# Side-chain swaps in a minibinder against a Dojkabacteria hydrolase-like protein

The target is a KANL3/Tex30 alpha/beta hydrolase-like domain-containing protein from a Candidatus Dojkabacteria bacterium. The sequence used may represent a single domain.

Target sequence: MKFIYLPGNGKVNESELREFVRMLEDHNQKVAGHQYLHWADESLSFDEESELEILKEEFNDEEYVVLGKSIGTYLAVKVAEKLKEKVKFVVLMGIPTGIGEDKTSQYSKILSELDCPIYVIQNDKDPYGVLDDMRKVMEGVDYNEIVMEADNHIYMYADEVENILINAGILESL

The site consists largely of loops, including target residues G8–G10, E42–S45, G98–G100, P127, Y128 and H153. A 76-residue minibinder meets it with helices 2, 3 and 4, the loop after helix 2, and its C-terminal tail.

Starting binder: REELFARILELVAGAEEELLEKAEERIEELRKFSDVMVDEFEEFFDERIAAIDPDSPKFSSKAARAVLRAFNDVDF

Folding the sequences together gives this model.
Amino acid sequence: MKFIYLPGNGKVNESELREFVRMLEDHNQKVAGHQYLHWADESLSFDEESELEILKEEFNDEEYVVLGKSIGTYLAVKVAEKLKEKVKFVVLMGIPTGIGEDKTSQYSKILSELDCPIYVIQNDKDPYGVLDDMRKVMEGVDYNEIVMEADNHIYMYADEVENILINAGILESL
Amino acid sequence: REELFARILELVAGAEEELLEKAEERIEELRKFSDVMVDEFEEFFDERIAAIDPDSPKFSSKAARAVLRAFNDVDF
């Protein structure tokens, strides 16, 4: 079992990535915390194809748990499209609804074909994706919805995700 | 919003071909973004553009880099 964590766009999201990686490493899990090329080279910008090509190096003959925040939820969908039945669990945090229909339309199309548990954690007044808009993006997907009372785009919910994964039998209580 | 993008395209027009293409691609992505995200981009871009010497012979190239950097600052 291998975990893949896909962060939000800006380098400021490195702190959220490290919190999730730390939690998973405390459970003795294999974890790939993906760091974007543009975090190390400011002349680059988010490029889906380049990031997916790097992520292929993490793919082998394992089963996967995929975690994503913001634009990382979109990459999580693309990773799940590639890995298919090897993805055993998905957690999406802060789905961005204003990144263009060419991306948001892919969530329901790809995720509705997965047979694994899918969780979405969304701040109800997230300015980048209010709850009702997230529900439209996810229309037709069988998923577990966790609504947090917050008006920001901060998803430091490692404790909540840990509990989800323990209750699902993916992690053991520490 | 189109006024913002037209202004940016004028500022970057003299940049090197590769850099100009990168900046134009980011503007095309921004056209798909919500008002909240575009407003945040504009705030970051305006801060960066204000720091550029308006008489610099490299103004357009620096403005194009400001597009890329401001895009990377938006918290999507």

All structures, and all verdicts on whether a swap helps, hurts or leaves binding alone, are computed rather than measured. Each round alters the current lead, initially the starting binder, and is compared with it. Swaps always refer to binder residues.

## 1. R65→Y and D75→V

This pair ranks far lower than the start and yields no reliable pose. In the tail, D75 had formed a salt bridge with target K69, hydrogen-bonded to N13 and H153, and packed on Y128, whereas R65 on helix 4 had no steady contact. Valine may suit these polar surroundings poorly, but the two swaps cannot be separated.

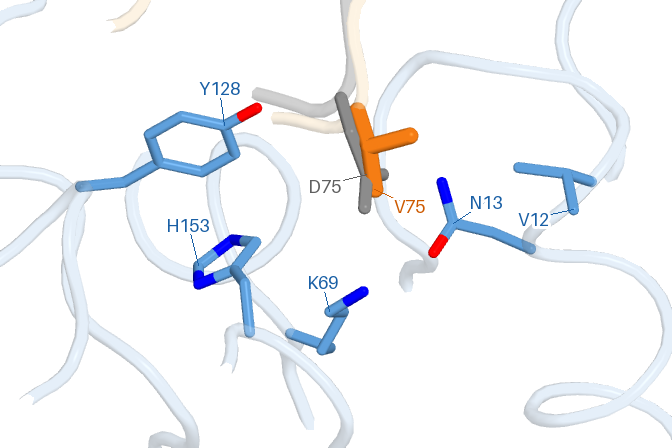
D75→V is shown with target V12, N13, K69, Y128 and H153, with the old side chain gray, the new one orange and target residues blue. The close-ups each come from a single predicted structure, whose polar contacts are dashed; the description keeps to bonds found in a majority of the models.

## 2. K22→L and F33→L

The variant ranks higher and becomes the current lead. On helix 2, L22 packs against target S43, which lysine only grazed. In the following loop, L33 touches target G98 and I99 lightly, where phenylalanine packed on I99. Binder S34 now rests on target G98, and binder R26 moves its hydrogen bond from S45 to the S43 backbone. A closer fit to these loops may outweigh the lost salt bridges to target D102 and K103.

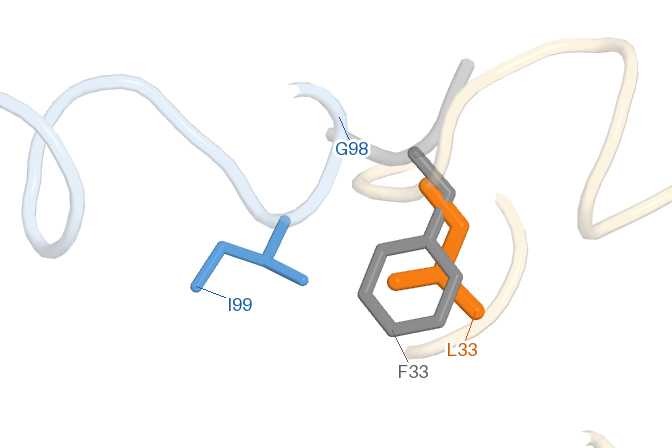
F33→L is shown beside target G98 and I99.

## 3. E40→S and F76→R

The result is greatly inferior by the score, with no dependable placement of the binder. E40 on helix 3 had hydrogen-bonded to target Y128. The terminal F76 had packed on target N9 and I71 while its backbone bonded to N9 and S70. Burying a charged arginine in place of that ring is probably costly, although the shorter S40 may contribute.

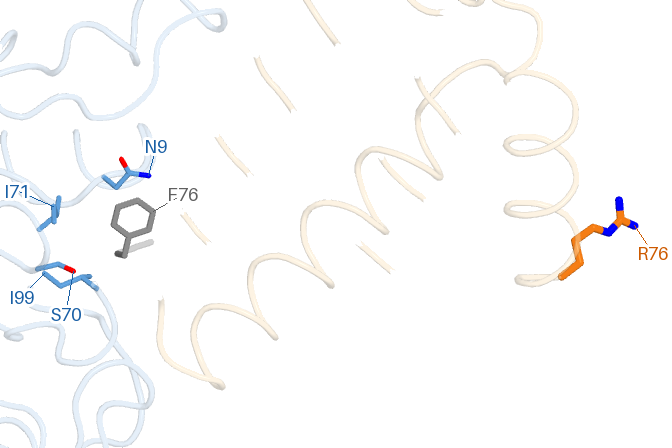
F76→R, laid onto the earlier design's pose, is shown with target N9, S70, I71 and I99.

## 4. E40→G and N72→G

With two glycines, the design ranks far lower and has no trustworthy pose. The swaps remove the side chain that bonds E40 to target Y128, and that of N72 on helix 4, which packs on target H38 and bonds to the L44 backbone. Glycine may also destabilize both helices.

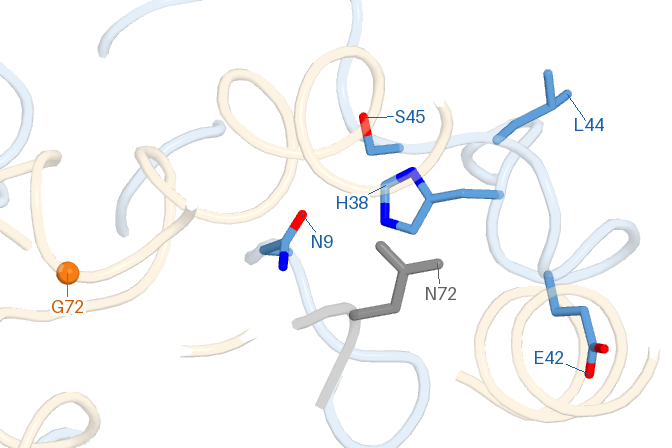
N72→G, laid onto the earlier design's pose, is shown with target N9, H38, E42, L44 and S45.

## 5. K32→E and K62→Q

This combination is superior by the score and is carried forward as the current lead. Position 32, at the end of helix 2, only skims target G98–G100 before and after, and position 62 on helix 4 makes no stable contact in either form. Elsewhere, binder E29 gains a hydrogen bond to target S45, and binder F76 packs on target Y128. Any benefit seems indirect, since contacts at the swapped positions do not explain it.

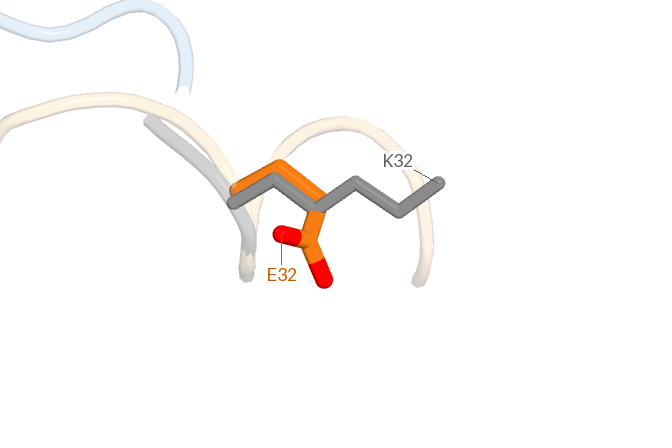
K32→E is shown with no target residue close enough to be drawn.

## 6. E32→I and D75→T

The ranking is essentially unchanged, and the current lead stays. I32 is as peripheral as the glutamate was. T75 gives up the salt bridge to target K69 and the bond to H153, and contacts N13 through a backbone hydrogen bond. Binder F76 also loses its backbone bond to target N9. Unless I32 compensates, the charge at position 75 appears dispensable.

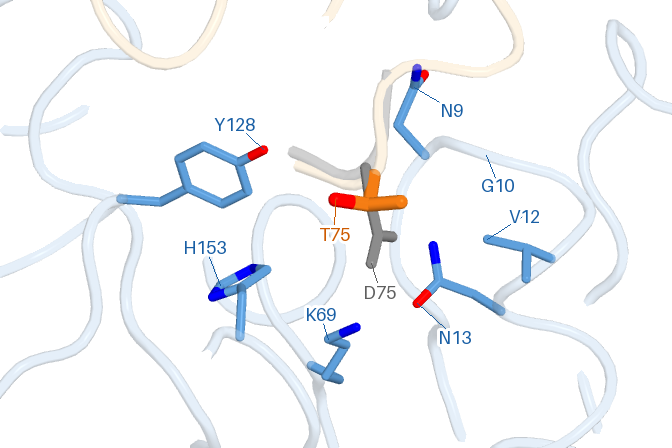
D75→T is shown with target N9, G10, V12, N13, K69, Y128 and H153.

## 7. E32→R and N72→E

Here the design falls far below the current lead. R32 gains a salt bridge to target D102, but E72 trades asparagine's contacts with target H38 and L44 for a bond to the K11 backbone. Binder M37 and R69 also stop packing on target I99 and E42, respectively. Glutamate is longer and cannot donate a side-chain hydrogen bond as asparagine does, which may unsettle the interface despite the new charge pair.

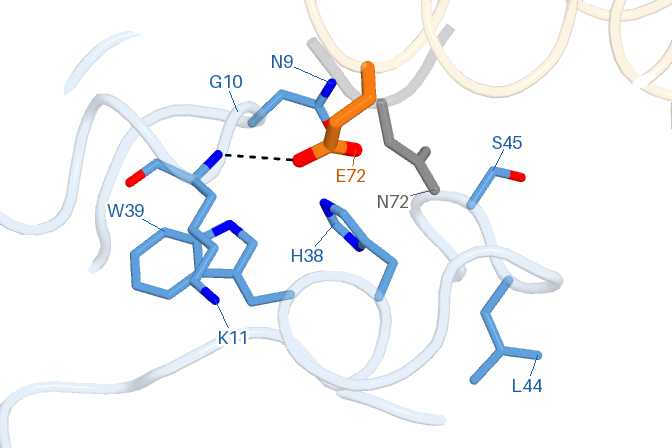
N72→E is shown with target N9, G10, K11, H38, W39, L44 and S45.

## 8. R26→Q and D75→S

These swaps leave the design much inferior by the score. On helix 2, Q26 bonds to target S45, where arginine packed on S45 and reached the S43 backbone. S75 packs on target Y128 but loses the bonds to N13, K69 and H153. Binder L22, E29 and V36 also lose their hold on target S43, S45 and P127, respectively. Since round 6 tolerates an uncharged residue at 75, the loosening of helix 2 is a plausible cause.

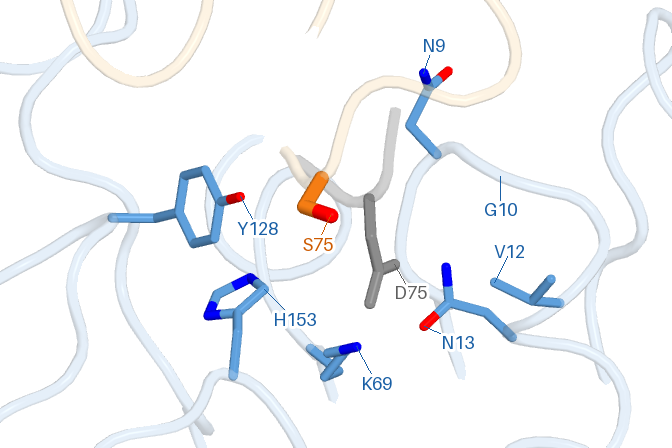
D75→S is shown with target N9, G10, V12, N13, K69, Y128 and H153.

## 9. E40→W and F71→L

The variant ranks far lower, and its position on the target is uncertain. E40 had bonded to target Y128, and F71 on helix 4 had packed against target S45. Tryptophan may crowd the first site, or leucine may fail to replace the flat ring at the second.

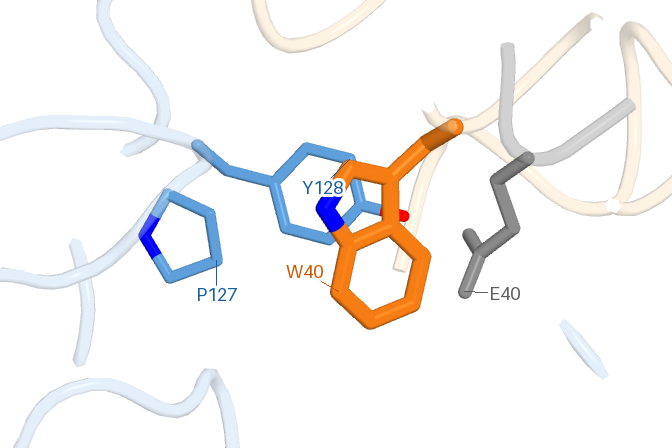
E40→W is shown beside target P127 and Y128.

## 10. E29→N and E32→Q

By the score this design is about level with the current lead, which is retained. The shorter N29 on helix 2 loses the hydrogen bond to target S45, and Q32 brushes target G98–G100 as before. Neither that bond nor these two negative charges seem essential.

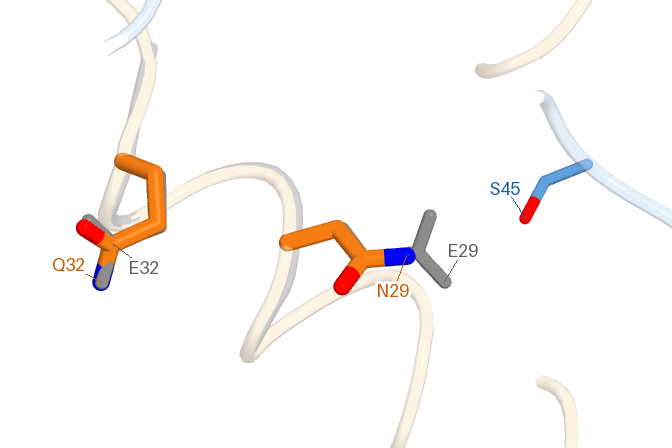
E32→Q and E29→N are shown with target S45.

## 11. E29→H and N72→Y

A large drop in rank follows, and no convincing pose emerges. The bond from E29 to target S45 appears expendable in round 10, so suspicion falls mainly on position 72. Tyrosine is probably too bulky for the space where asparagine meets target H38 and the L44 backbone.

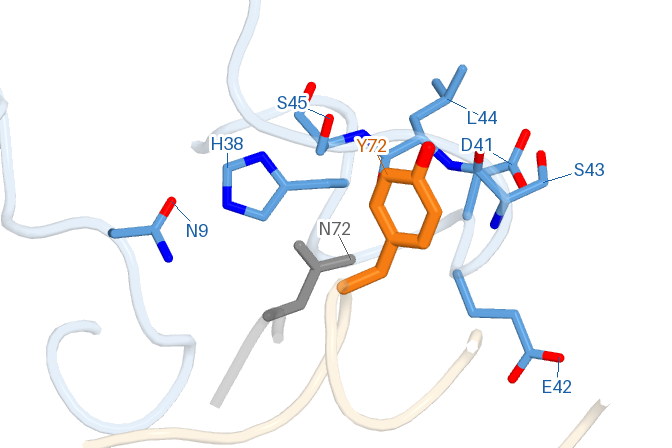
N72→Y, laid onto the earlier design's pose, is shown with target N9, H38, D41, E42, S43, L44 and S45.

## 12. M37→L and N72→T

Although both swaps are modest chemically, the design ranks far lower. M37 on helix 3 spans target G98, I99 and Y128, whereas leucine keeps only Y128. T72 merely grazes its neighbors, losing the packing on target H38 and the bond to L44. Binder F76 also leaves target Y128. Both branched replacements seem to lack the reach of the originals.

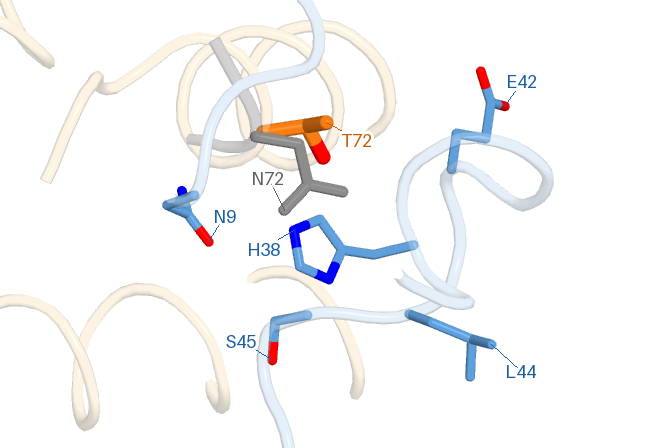
N72→T is shown with target N9, H38, E42, L44 and S45.

## 13. E29→L and L68→F

This pair is inferior by the score. L29 cannot hydrogen-bond to target S45, and F68 on helix 4 touches target E42 and S43 as lightly as leucine did. Binder L22 loses its packing on S43, while binder E40 and N72 gain contacts with target Y128 and the E42 backbone, respectively. The added hydrophobic surface finds no close partner and may shift the fit along this polar loop.

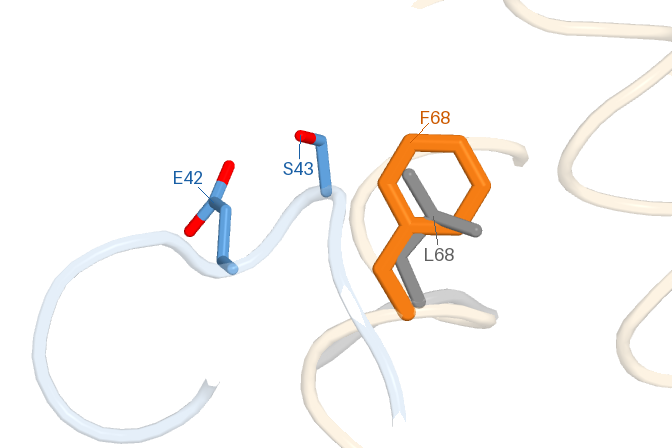
L68→F is shown beside target E42 and S43.

## 14. M37→S and F76→M

The design ranks far below the current lead and lacks a well-defined pose. Serine is probably too short to cover target G98, I99 and Y128 as M37 does. Methionine keeps position 76 hydrophobic but lacks the ring that packs on target N9, I71 and Y128. Either loss could account for the result.

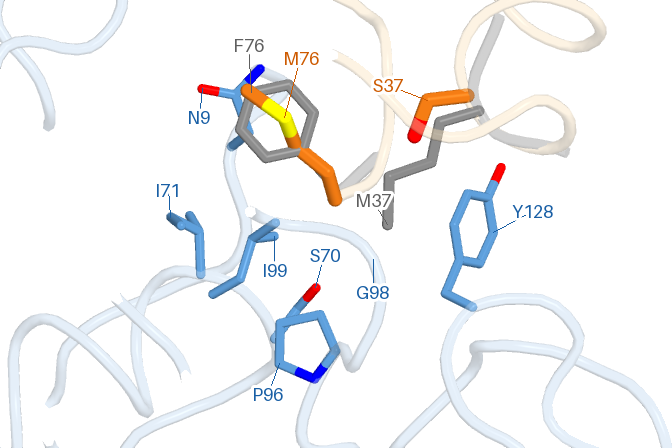
F76→M and M37→S are shown with target N9, S70, I71, P96, G98, I99 and Y128.

## 15. L68→N and F71→W

The outcome is again far inferior by the score. N68 gains hydrogen bonds to the backbone of target E42 and L44. W71 makes a backbone bond to target N9 but loses phenylalanine's packing on S45. On helix 2, L22 and R26 let go of target S43, and R26 bonds to S45 while E29 no longer does. The new bonds apparently cannot offset this rearrangement.

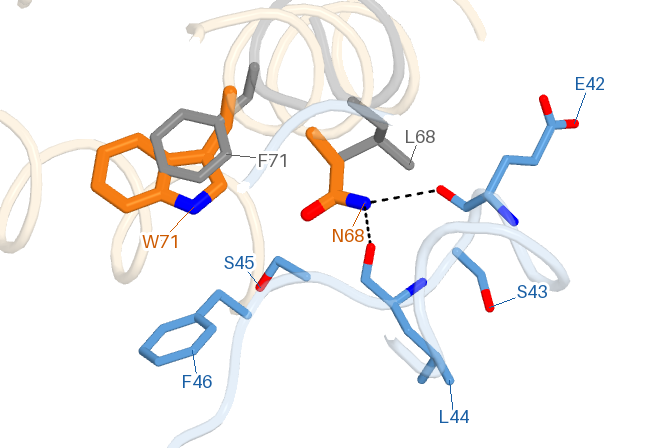
L68→N and F71→W are shown with target E42, S43, L44, S45 and F46.

## 16. E32→R and M37→Q

Together these swaps rank much lower. R32 only skims target G98 and G100, forming no salt bridge this time. Q37 keeps target Y128 but loses G98 and I99, as leucine did. Binder S34, D75 and F76 also lose contacts with target G98, H153 and Y128, respectively. A polar amide seems a poor substitute for methionine here, though R32 may share the responsibility.

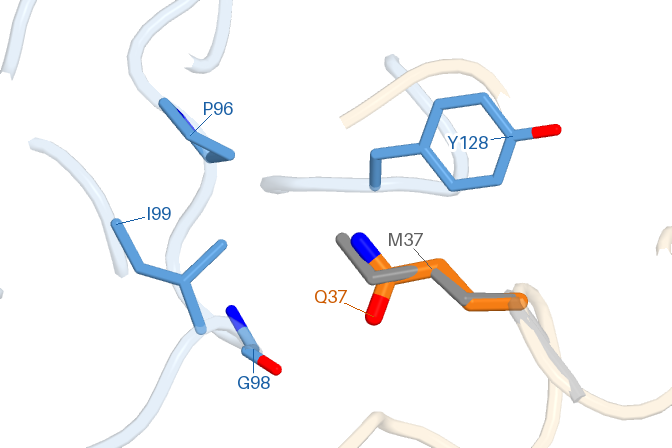
M37→Q is shown with target P96, G98, I99 and Y128.

## 17. E40→K and F71→Y

The variant ranks higher and takes over as the current lead. K40 gives up the hydrogen bond to target Y128 and barely reaches it, while Y71 preserves the ring packing on target S45. The contacts do not explain the gain, and neither swap is tested alone. The result does suggest that the large drops in rounds 3, 4 and 9 are not due simply to losing the bond from E40.

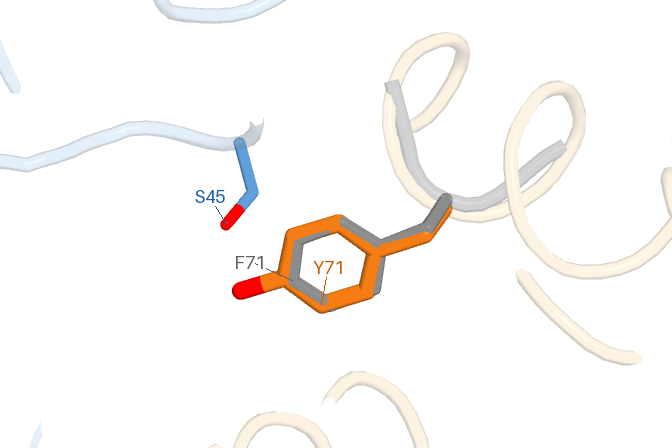
F71→Y is shown beside target S45.

## 18. L68→D and Y71→L

This design ranks far lower and cannot be placed reliably, so the current lead stands. Leucine at 68 had lightly touched target E42 and S43, and aspartate would bring a like charge near E42. L71 removes the ring that packs on target S45, as in round 9.

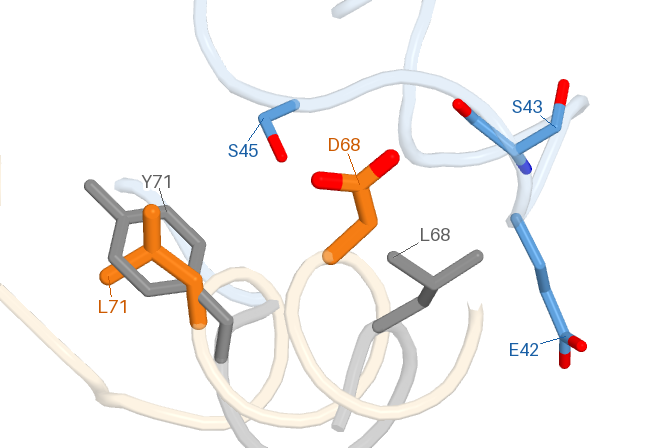
L68→D and Y71→L are shown with target E42, S43 and S45.

## The final design and what the target favors

The best design comes from round 17 and carries K22→L, K32→E, F33→L, E40→K, K62→Q and F71→Y. It ranks far higher than the start, and its interface is predicted with confidence.

Final binder: REELFARILELVAGAEEELLELAEERIEELRELSDVMVDKFEEFFDERIAAIDPDSPKFSSQAARAVLRAYNDVDF

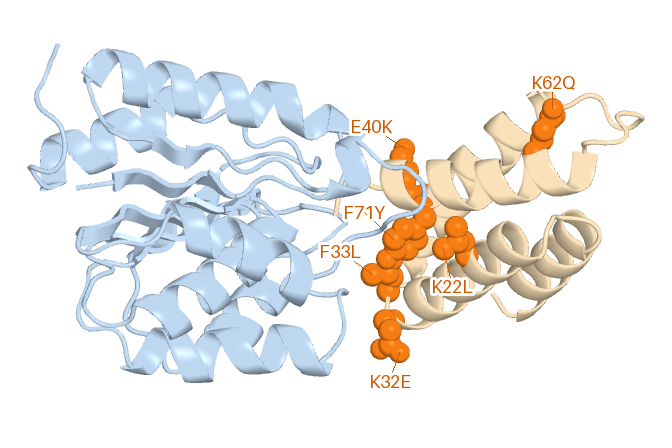
The whole final complex is shown with the target pale blue, the binder pale orange and side chains that differ from the start as orange spheres.

Because all swaps come in pairs, preferences at single positions are inferences. The predictions favor a long, flexible, nonpolar methionine at binder position 37 across target G98, I99 and Y128. They also favor a compact amide at 72, against target H38 and the L44 backbone, and a terminal phenylalanine at 76, against target N9 and I71. Every variant that replaces M37, N72 or F76 ranks far lower.

Along the target's E42–S45 loop, the favored binder residues are L22 and R26 at S43, and a single aromatic ring at 71, phenylalanine or tyrosine, on S45. Leucine is preferred at 68 despite its light contact. In the final model, binder R65 and R69 form salt bridges with target E42, while binder L33, S34 and V36 cover target I99, G98 and P127–Y128, respectively.

Some positions allow more freedom. Binder position 32 accepts glutamate, glutamine or isoleucine, 29 accepts asparagine, 40 accepts lysine, and 75 accepts threonine, though the variants with valine or serine at 75 fare badly. The predictions argue against leucine or tryptophan at 71, and against adding a salt bridge or hydrogen bond at the expense of the close fit to the target's loops.